# A Nanobody Against Archangium Thioredoxin

Our target was thioredoxin from Archangium.

Target sequence: MATIEIGKDDFKDIVSKEGIVILHWWAVWCGPCHSFSPVFEQASEQYPDIRFGKIDIEKEPELADAFAVRSLPTVMALRDGLMLFERAGELSAAELEELIRQVRALDMNEVRQRVVELRSQQ

Starting nanobody, numbered sequentially along the chain: QVQLVESGGGLVQSGDSLRLSCTASGRISSFNGMGWYRQAPGKRRELVADIFGVVLKLYADSVKGRFTISRDNTKDTVYLQMNSLKPEDTAVYYCNARLGGGGDDYWGKGTQVTVSS

Co-folded model of the target and the binder:
Amino acid sequence: MATIEIGKDDFKDIVSKEGIVILHWWAVWCGPCHSFSPVFEQASEQYPDIRFGKIDIEKEPELADAFAVRSLPTVMALRDGLMLFERAGELSAAELEELIRQVRALDMNEVRQRVVELRSQQ
Amino acid sequence: QVQLVESGGGLVQSGDSLRLSCTASGRISSFNGMGWYRQAPGKRRELVADIFGVVLKLYADSVKGRFTISRDNTKDTVYLQMNSLKPEDTAVYYCNARLGGGGDDYWGKGTQVTVSS
């Protein structure tokens, strides 16, 4: 089992857990989404420790609105519940591999310190 | 041993763009992250944007959608592209870098950005 279909009922549980989550926001009418889907599926089989989630924005318009997904495909990466990457447009296999490498290499203690710092500025 | 040098500041009008640069000397491949802070007169220094590695970015809410942080690994340089500048963005902007393993932060001397209405 490689990729997960995500809806509003399980989104928070999936993205808030410890570890890395990569999201593919898509729709059936989105041509570039179909080019990216094989890349995303193949990566999900190569990295069983990472959660690869697909969100169909036609089935999940409330999620798309909540995360301001305005163009497709959109790729997001989260670690330990923190969104650290968002890009409109597909990633090549090499770009997705590099994204994964960088997210794995993060010092999450430093990341959390910066998030706390940003929150304290409000 | 690490030194950070900012450039690109100046006086601009509201709505203009500026691009700040910060170049690090020393062993940049060991930096876990780099970022930009700013300090306006009478205010505390605040975090503006931070980048981990090359692609992983955080922004203050006040600058989201207007500022973009980026990093060139081959040049030991971090950039801050500032679009749609407002008078509220007037501040001294400081570059920050962190070494891995819990080392101290390194700070540049700052570059002044002044946005007139």

All structures and binding changes here were computed by a model, not measured.

## CDR2 and its neighbours

We began with L56->F in the binder's CDR2, where leucine lay against target residues L84, Q102, V103 and L106. Applied to the starting design, our first baseline, it yielded equivalent predicted binding and was not kept. The ring held on to target L84 and traded the other contacts for V111, while binder D105 gained a salt bridge to target R114. Gains and losses may have cancelled.

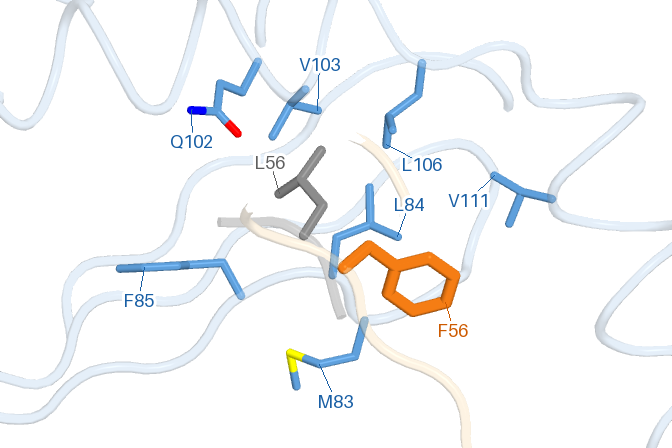
L56->F near target L84, Q102, V103, L106 and V111, with the old side chain gray, the new one orange and target residues blue. Throughout, dashed lines are the polar contacts of just the one model drawn; the text counts only contacts that most of the models share.

Next came Y59->N, at a CDR2 tyrosine that only grazed target L118. With this mutation, the modelled complex was about as stable as before. Asparagine brushed the same residue, so the ring had probably contributed little.

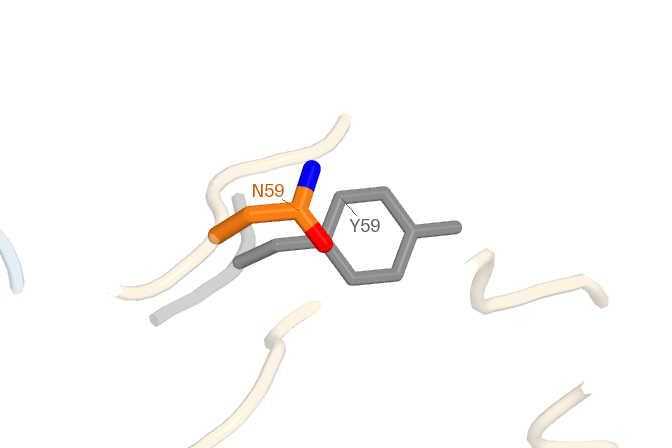
Y59->N, with no target residue near enough to be drawn.

Now consider V54->I with L58->P, both in CDR2. The backbone of V54 had hydrogen-bonded to target Q102, and L58 had rested on target V115. The pair worsened predicted binding greatly, and the mutant could not be placed on the target with confidence. Proline may have distorted the backbone, but we had no reliable contacts to check.

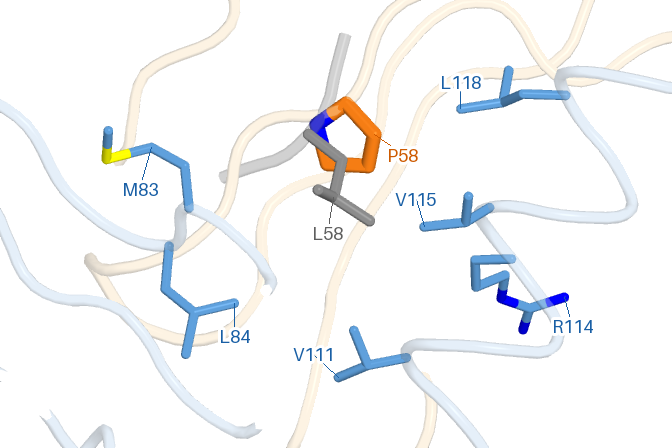
L58->P, with target V111, R114, V115 and L118 among the residues shown.

Another mutant paired V54->I, beside target Q102, with R98->Y in CDR3, where arginine had formed a salt bridge to target E110 and touched R114. In our screen, this pair was predicted to weaken binding. Tyrosine still touched E110 but could not pair with its charge. Binder I54 added contact with Q102, while binder L56 lost several partners. The missing salt bridge was a plausible cause, though neither mutation was tested alone.

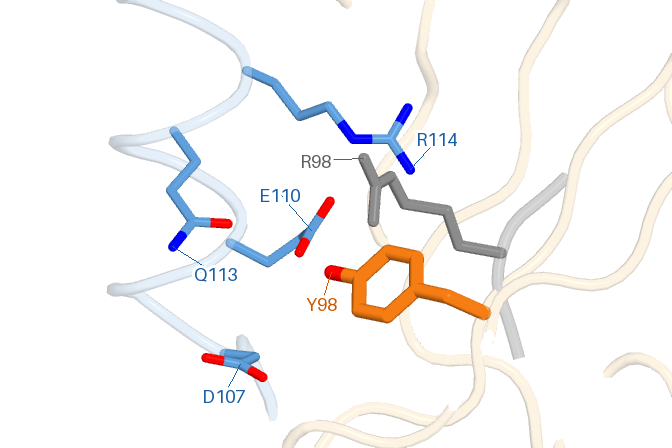
R98->Y beside target D107, E110, Q113 and R114.

Then L58->Q changed only the leucine resting on target V115. Applied to the baseline, it yielded a far looser binder in the prediction, and no trustworthy arrangement of the complex emerged. Glutamine lacks proline's backbone restrictions, so the simplest reading of both mutants at this position was that the site needed a hydrophobic side chain like leucine.

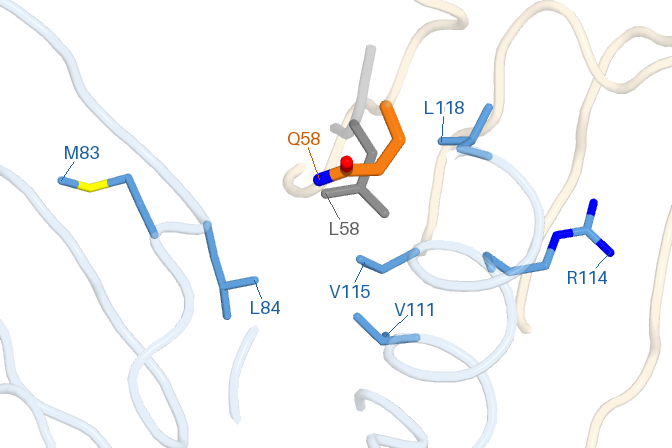
L58->Q amid target M83, L84, V111, R114, V115 and L118.

The next mutant combined N32->Y in CDR1 with V55->I in CDR2. N32 had skimmed target D107 and E110, and V55 had leaned on target F85 and Q102. Once the binder acquired both, the computed stability of the complex hardly moved. Tyrosine hydrogen-bonded to the backbone of D107 and touched E110, and isoleucine reached target L99, but binder F52 lost E110. New contacts did not guarantee a gain, and the starting design remained our baseline.

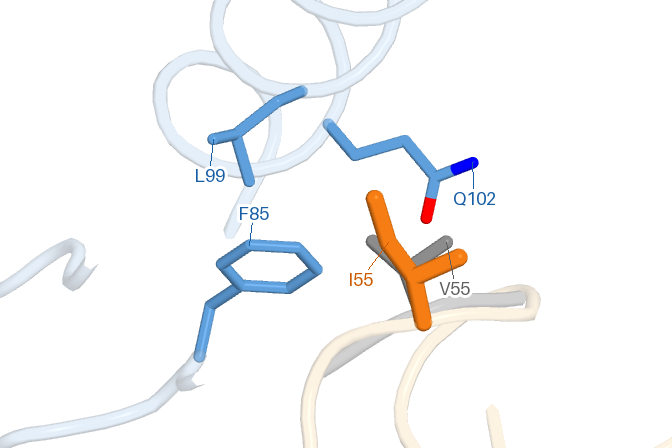
V55->I facing target F85, L99 and Q102.

Consider next L56->I, at the leucine lying against target L84, Q102, V103 and L106. It improved predicted binding and became the new baseline. Notice that isoleucine retained only L84 and L106, so the contacts alone did not explain the gain. Isoleucine branches close to the backbone and favors extended conformations, which may have suited a stretch where binder K57 paired its backbone with target strand residue L84.

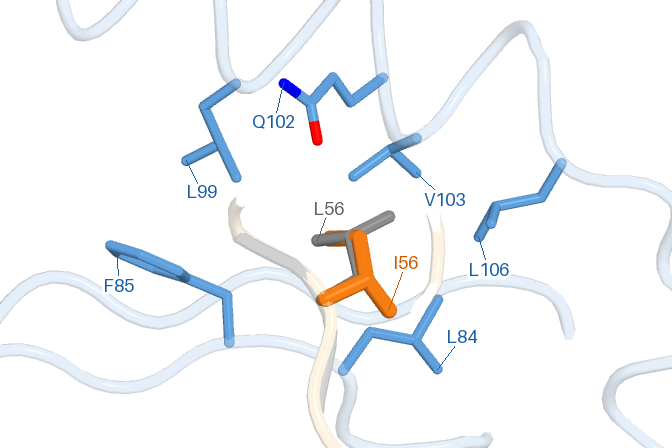
L56->I among target L84, F85, L99, Q102, V103 and L106.

## The loops facing target Q102 and E110

With I56 in place, we came to V54->L, at the valine whose backbone bonded to target Q102. The screen predicted essentially unchanged binding, and the baseline stood. Leucine made the same bond and nothing more, as one might expect when a contact runs through the main chain.

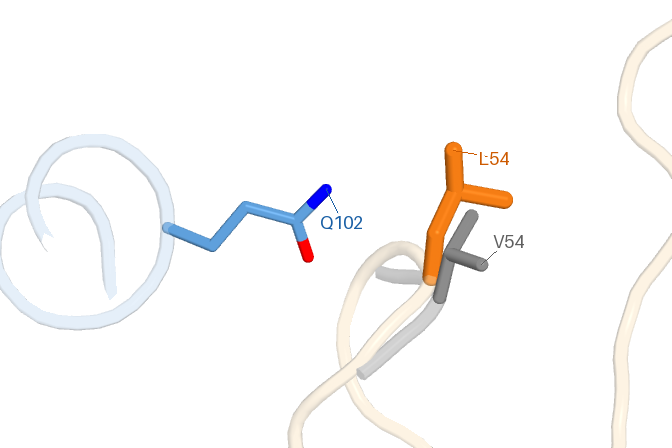
V54->L next to target Q102.

N32->D and V55->G came together. In this baseline, N32 hydrogen-bonded to target E110, while V55 touched target F85 and Q102 and bonded to the latter through its backbone. The two mutations yielded a much looser predicted binder. Aspartate put a negative charge near the target's acidic D107 and E110, and glycine kept the backbone bond but gave up the packing. Repulsion, lost packing or both could have been responsible.

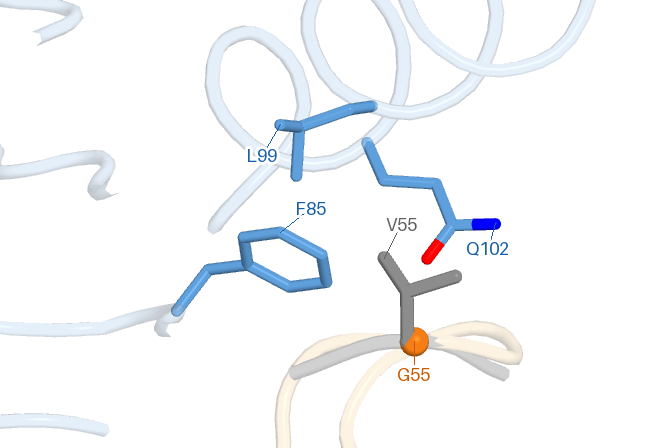
V55->G opposite target F85, L99 and Q102.

F52->I replaced a CDR2 ring that spanned target L106, E110, V111 and R114. When the binder acquired it, the modelled complex was less stable. Isoleucine reached only L106, and binder D50 and R98 also stopped packing against R114. The broad ring probably covered a surface that the smaller side chain could not.

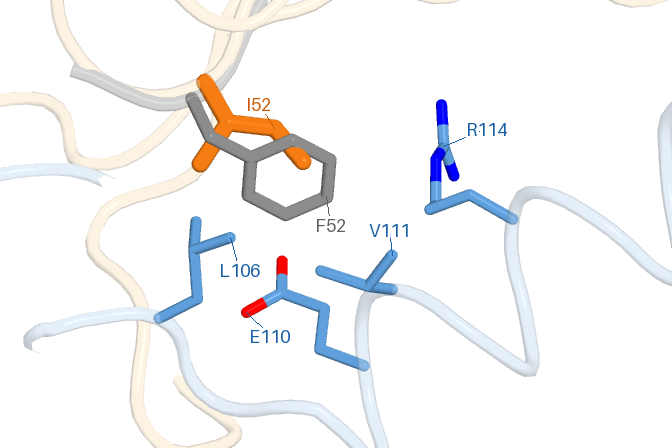
F52->I with target L106, E110, V111 and R114.

Now take V55->L with G100->P. V55 had contacted target F85 and Q102, whereas G100, in CDR3, had no lasting contact with the target. The pair improved predicted binding, and both mutations joined the baseline. Leucine kept the old contacts and extended to target E98 and L99, while proline still made no consistent contact. Longer reach at 55 or a stiffer CDR3 could have helped, and this mutant could not separate them.

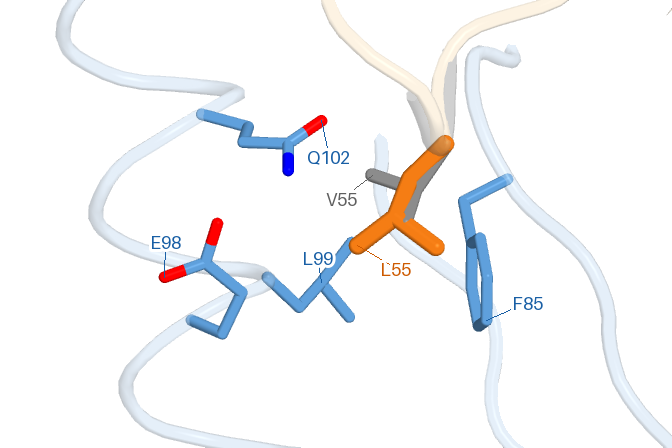
V55->L against target F85, E98, L99 and Q102.

From there, L55->D was combined with R98->K. The leucine had covered target F85, E98, L99 and Q102, and the arginine had paired with target E110. Our screen predicted weaker binding for this mutant. Lysine preserved the salt bridge, while aspartate gained a hydrogen bond to Q102 but lost E98 and L99. A carboxylate seemed a poor match for a partly hydrophobic patch bordered by glutamate, although lysine may have shared the blame.

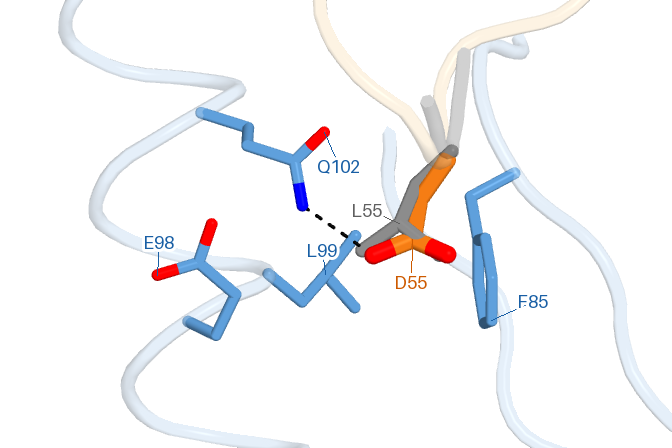
L55->D near target F85, E98, L99 and Q102.

N32->S altered the CDR1 asparagine, which in the current baseline only brushed target D107 and E110. It yielded a binder predicted to match the baseline and was not retained. Serine made glancing contact with E110, suggesting that this acidic edge accepted a small neutral residue without rewarding it.

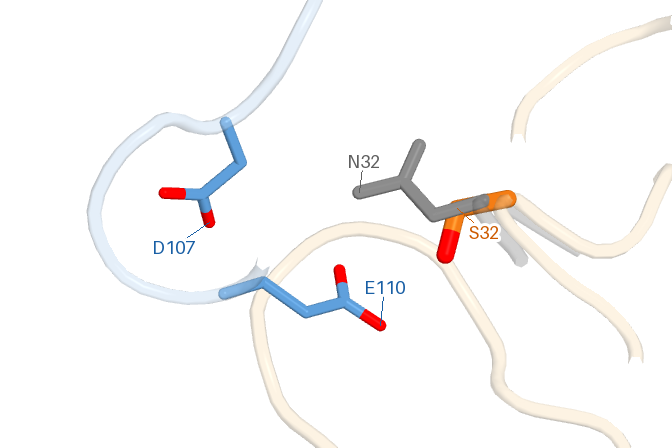
N32->S beside target D107 and E110.

## The CDR2 tip, between target strand and helix

L55->F put a ring where leucine had met target F85, E98, L99 and Q102. With this change, the complex was expected to be about as stable as before, so leucine stayed. Phenylalanine touched the same residues, while binder I56 exchanged target L106 for Q102. The patch apparently had room for extra bulk but little use for it.

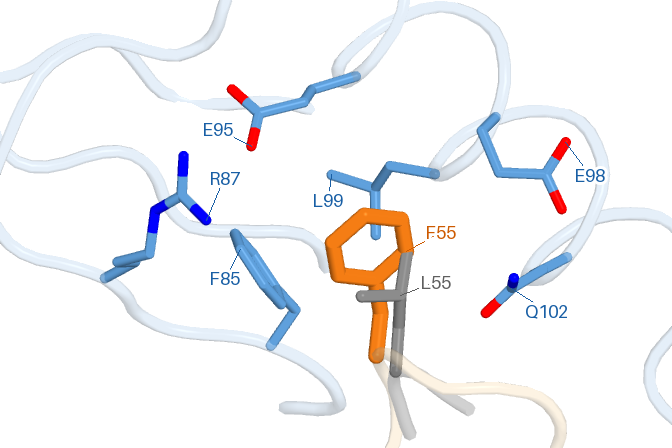
L55->F surrounded by target F85, R87, E95, E98, L99 and Q102.

Then consider V54->T, where valine had engaged target Q102 only through its backbone. The mutation improved predicted binding and was carried into the baseline. Threonine kept that bond and added a side-chain hydrogen bond to Q102. It is nearly valine's shape, with a hydroxyl replacing a methyl, so the new bond was the likely reason. Leucine, tried here earlier, had offered no such group.

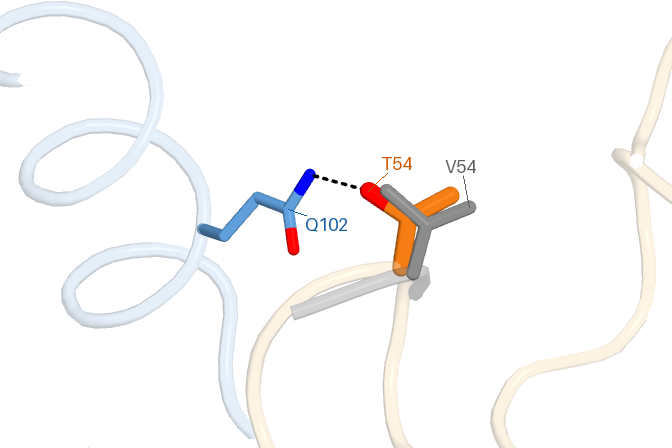
V54->T alongside target Q102.

T54->S and L55->G changed both the threonine bonded to target Q102 and the leucine spread over target F85, E98, L99 and Q102. In the screen, they were predicted to leave binding about the same, and neither was kept. Glycine scarcely reached Q102, but serine bonded to that residue's backbone and touched target A105, and binder I56 gained target Q102 and V103. Elsewhere, binder D50 lost its salt bridge to target R114. A shifted fit may have made up for the missing leucine.

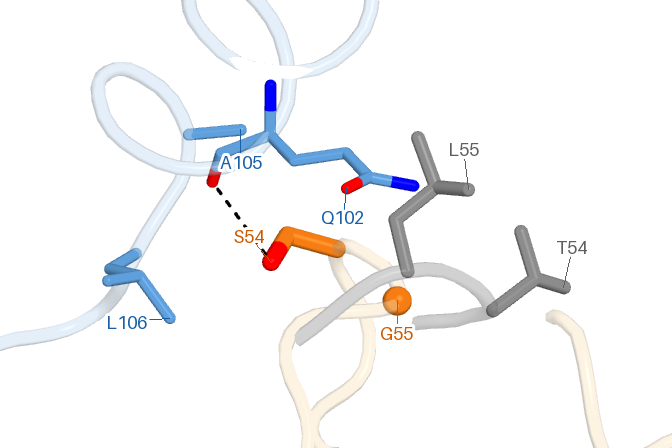
T54->S and L55->G near target Q102, A105 and L106, with the old binder laid onto the new pose.

I56->E placed an acid where isoleucine had nestled against target L84 and L106. Applied to the baseline, it yielded a far looser binder by prediction, with no dependable structure of the complex. Burying a charge among hydrophobic residues was probably too costly at a site that had accepted leucine, phenylalanine and isoleucine.

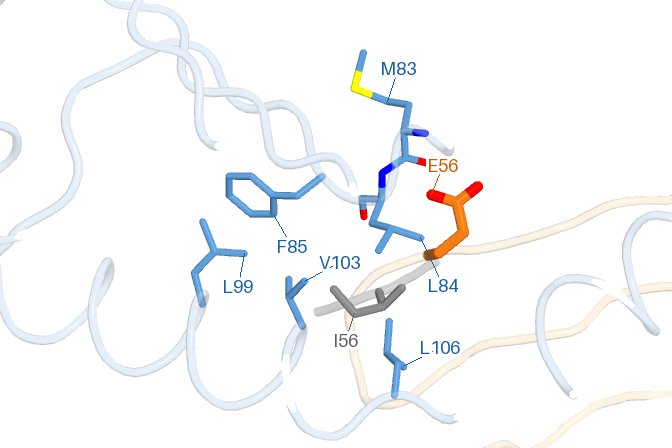
I56->E among target M83, L84, F85, L99, V103 and L106.

## The interface as a whole

The best design carried V54->T, V55->L, L56->I and G100->P. It was predicted to bind far better than the starting nanobody, and its interface was modelled with confidence.

Final sequence: QVQLVESGGGLVQSGDSLRLSCTASGRISSFNGMGWYRQAPGKRRELVADIFGTLIKLYADSVKGRFTISRDNTKDTVYLQMNSLKPEDTAVYYCNARLPGGGDDYWGKGTQVTVSS

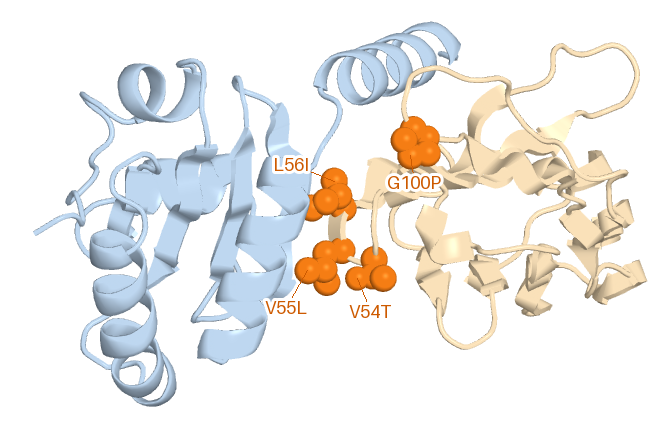
The final complex, with the target pale blue, the binder pale orange and the side chains that differ from the start as orange spheres.

So what did this target want? The predictions favored a largely hydrophobic CDR2: an aromatic ring at binder position 52 over target L106, E110 and V111, isoleucine at 56 against target L84 and L106, and leucine at 58 against target V115 and L118. At binder position 54, they favored a small hydroxyl-bearing side chain able to bond to target Q102. Leucine at 55 suited the patch around target F85 and L99, though its gain came jointly with binder P100. Phenylalanine served about equally there, and even glycine was tolerated alongside serine at 54.

Around that core, the predictions favored keeping a positive charge at binder position 98, opposite target E110, and a neutral residue at 32. Binder Y37, E46, L47, D50 and D61 contacted the target's terminal stretch from R114 to Q122, but were never varied.

The clearest things to avoid, by these predictions, were a negative charge at binder position 56, a polar residue at 58 and loss of the ring at 52. Aspartate at 32 or 55, proline at 58 and tyrosine at 98 also looked unfavorable, although each was seen only alongside another mutation.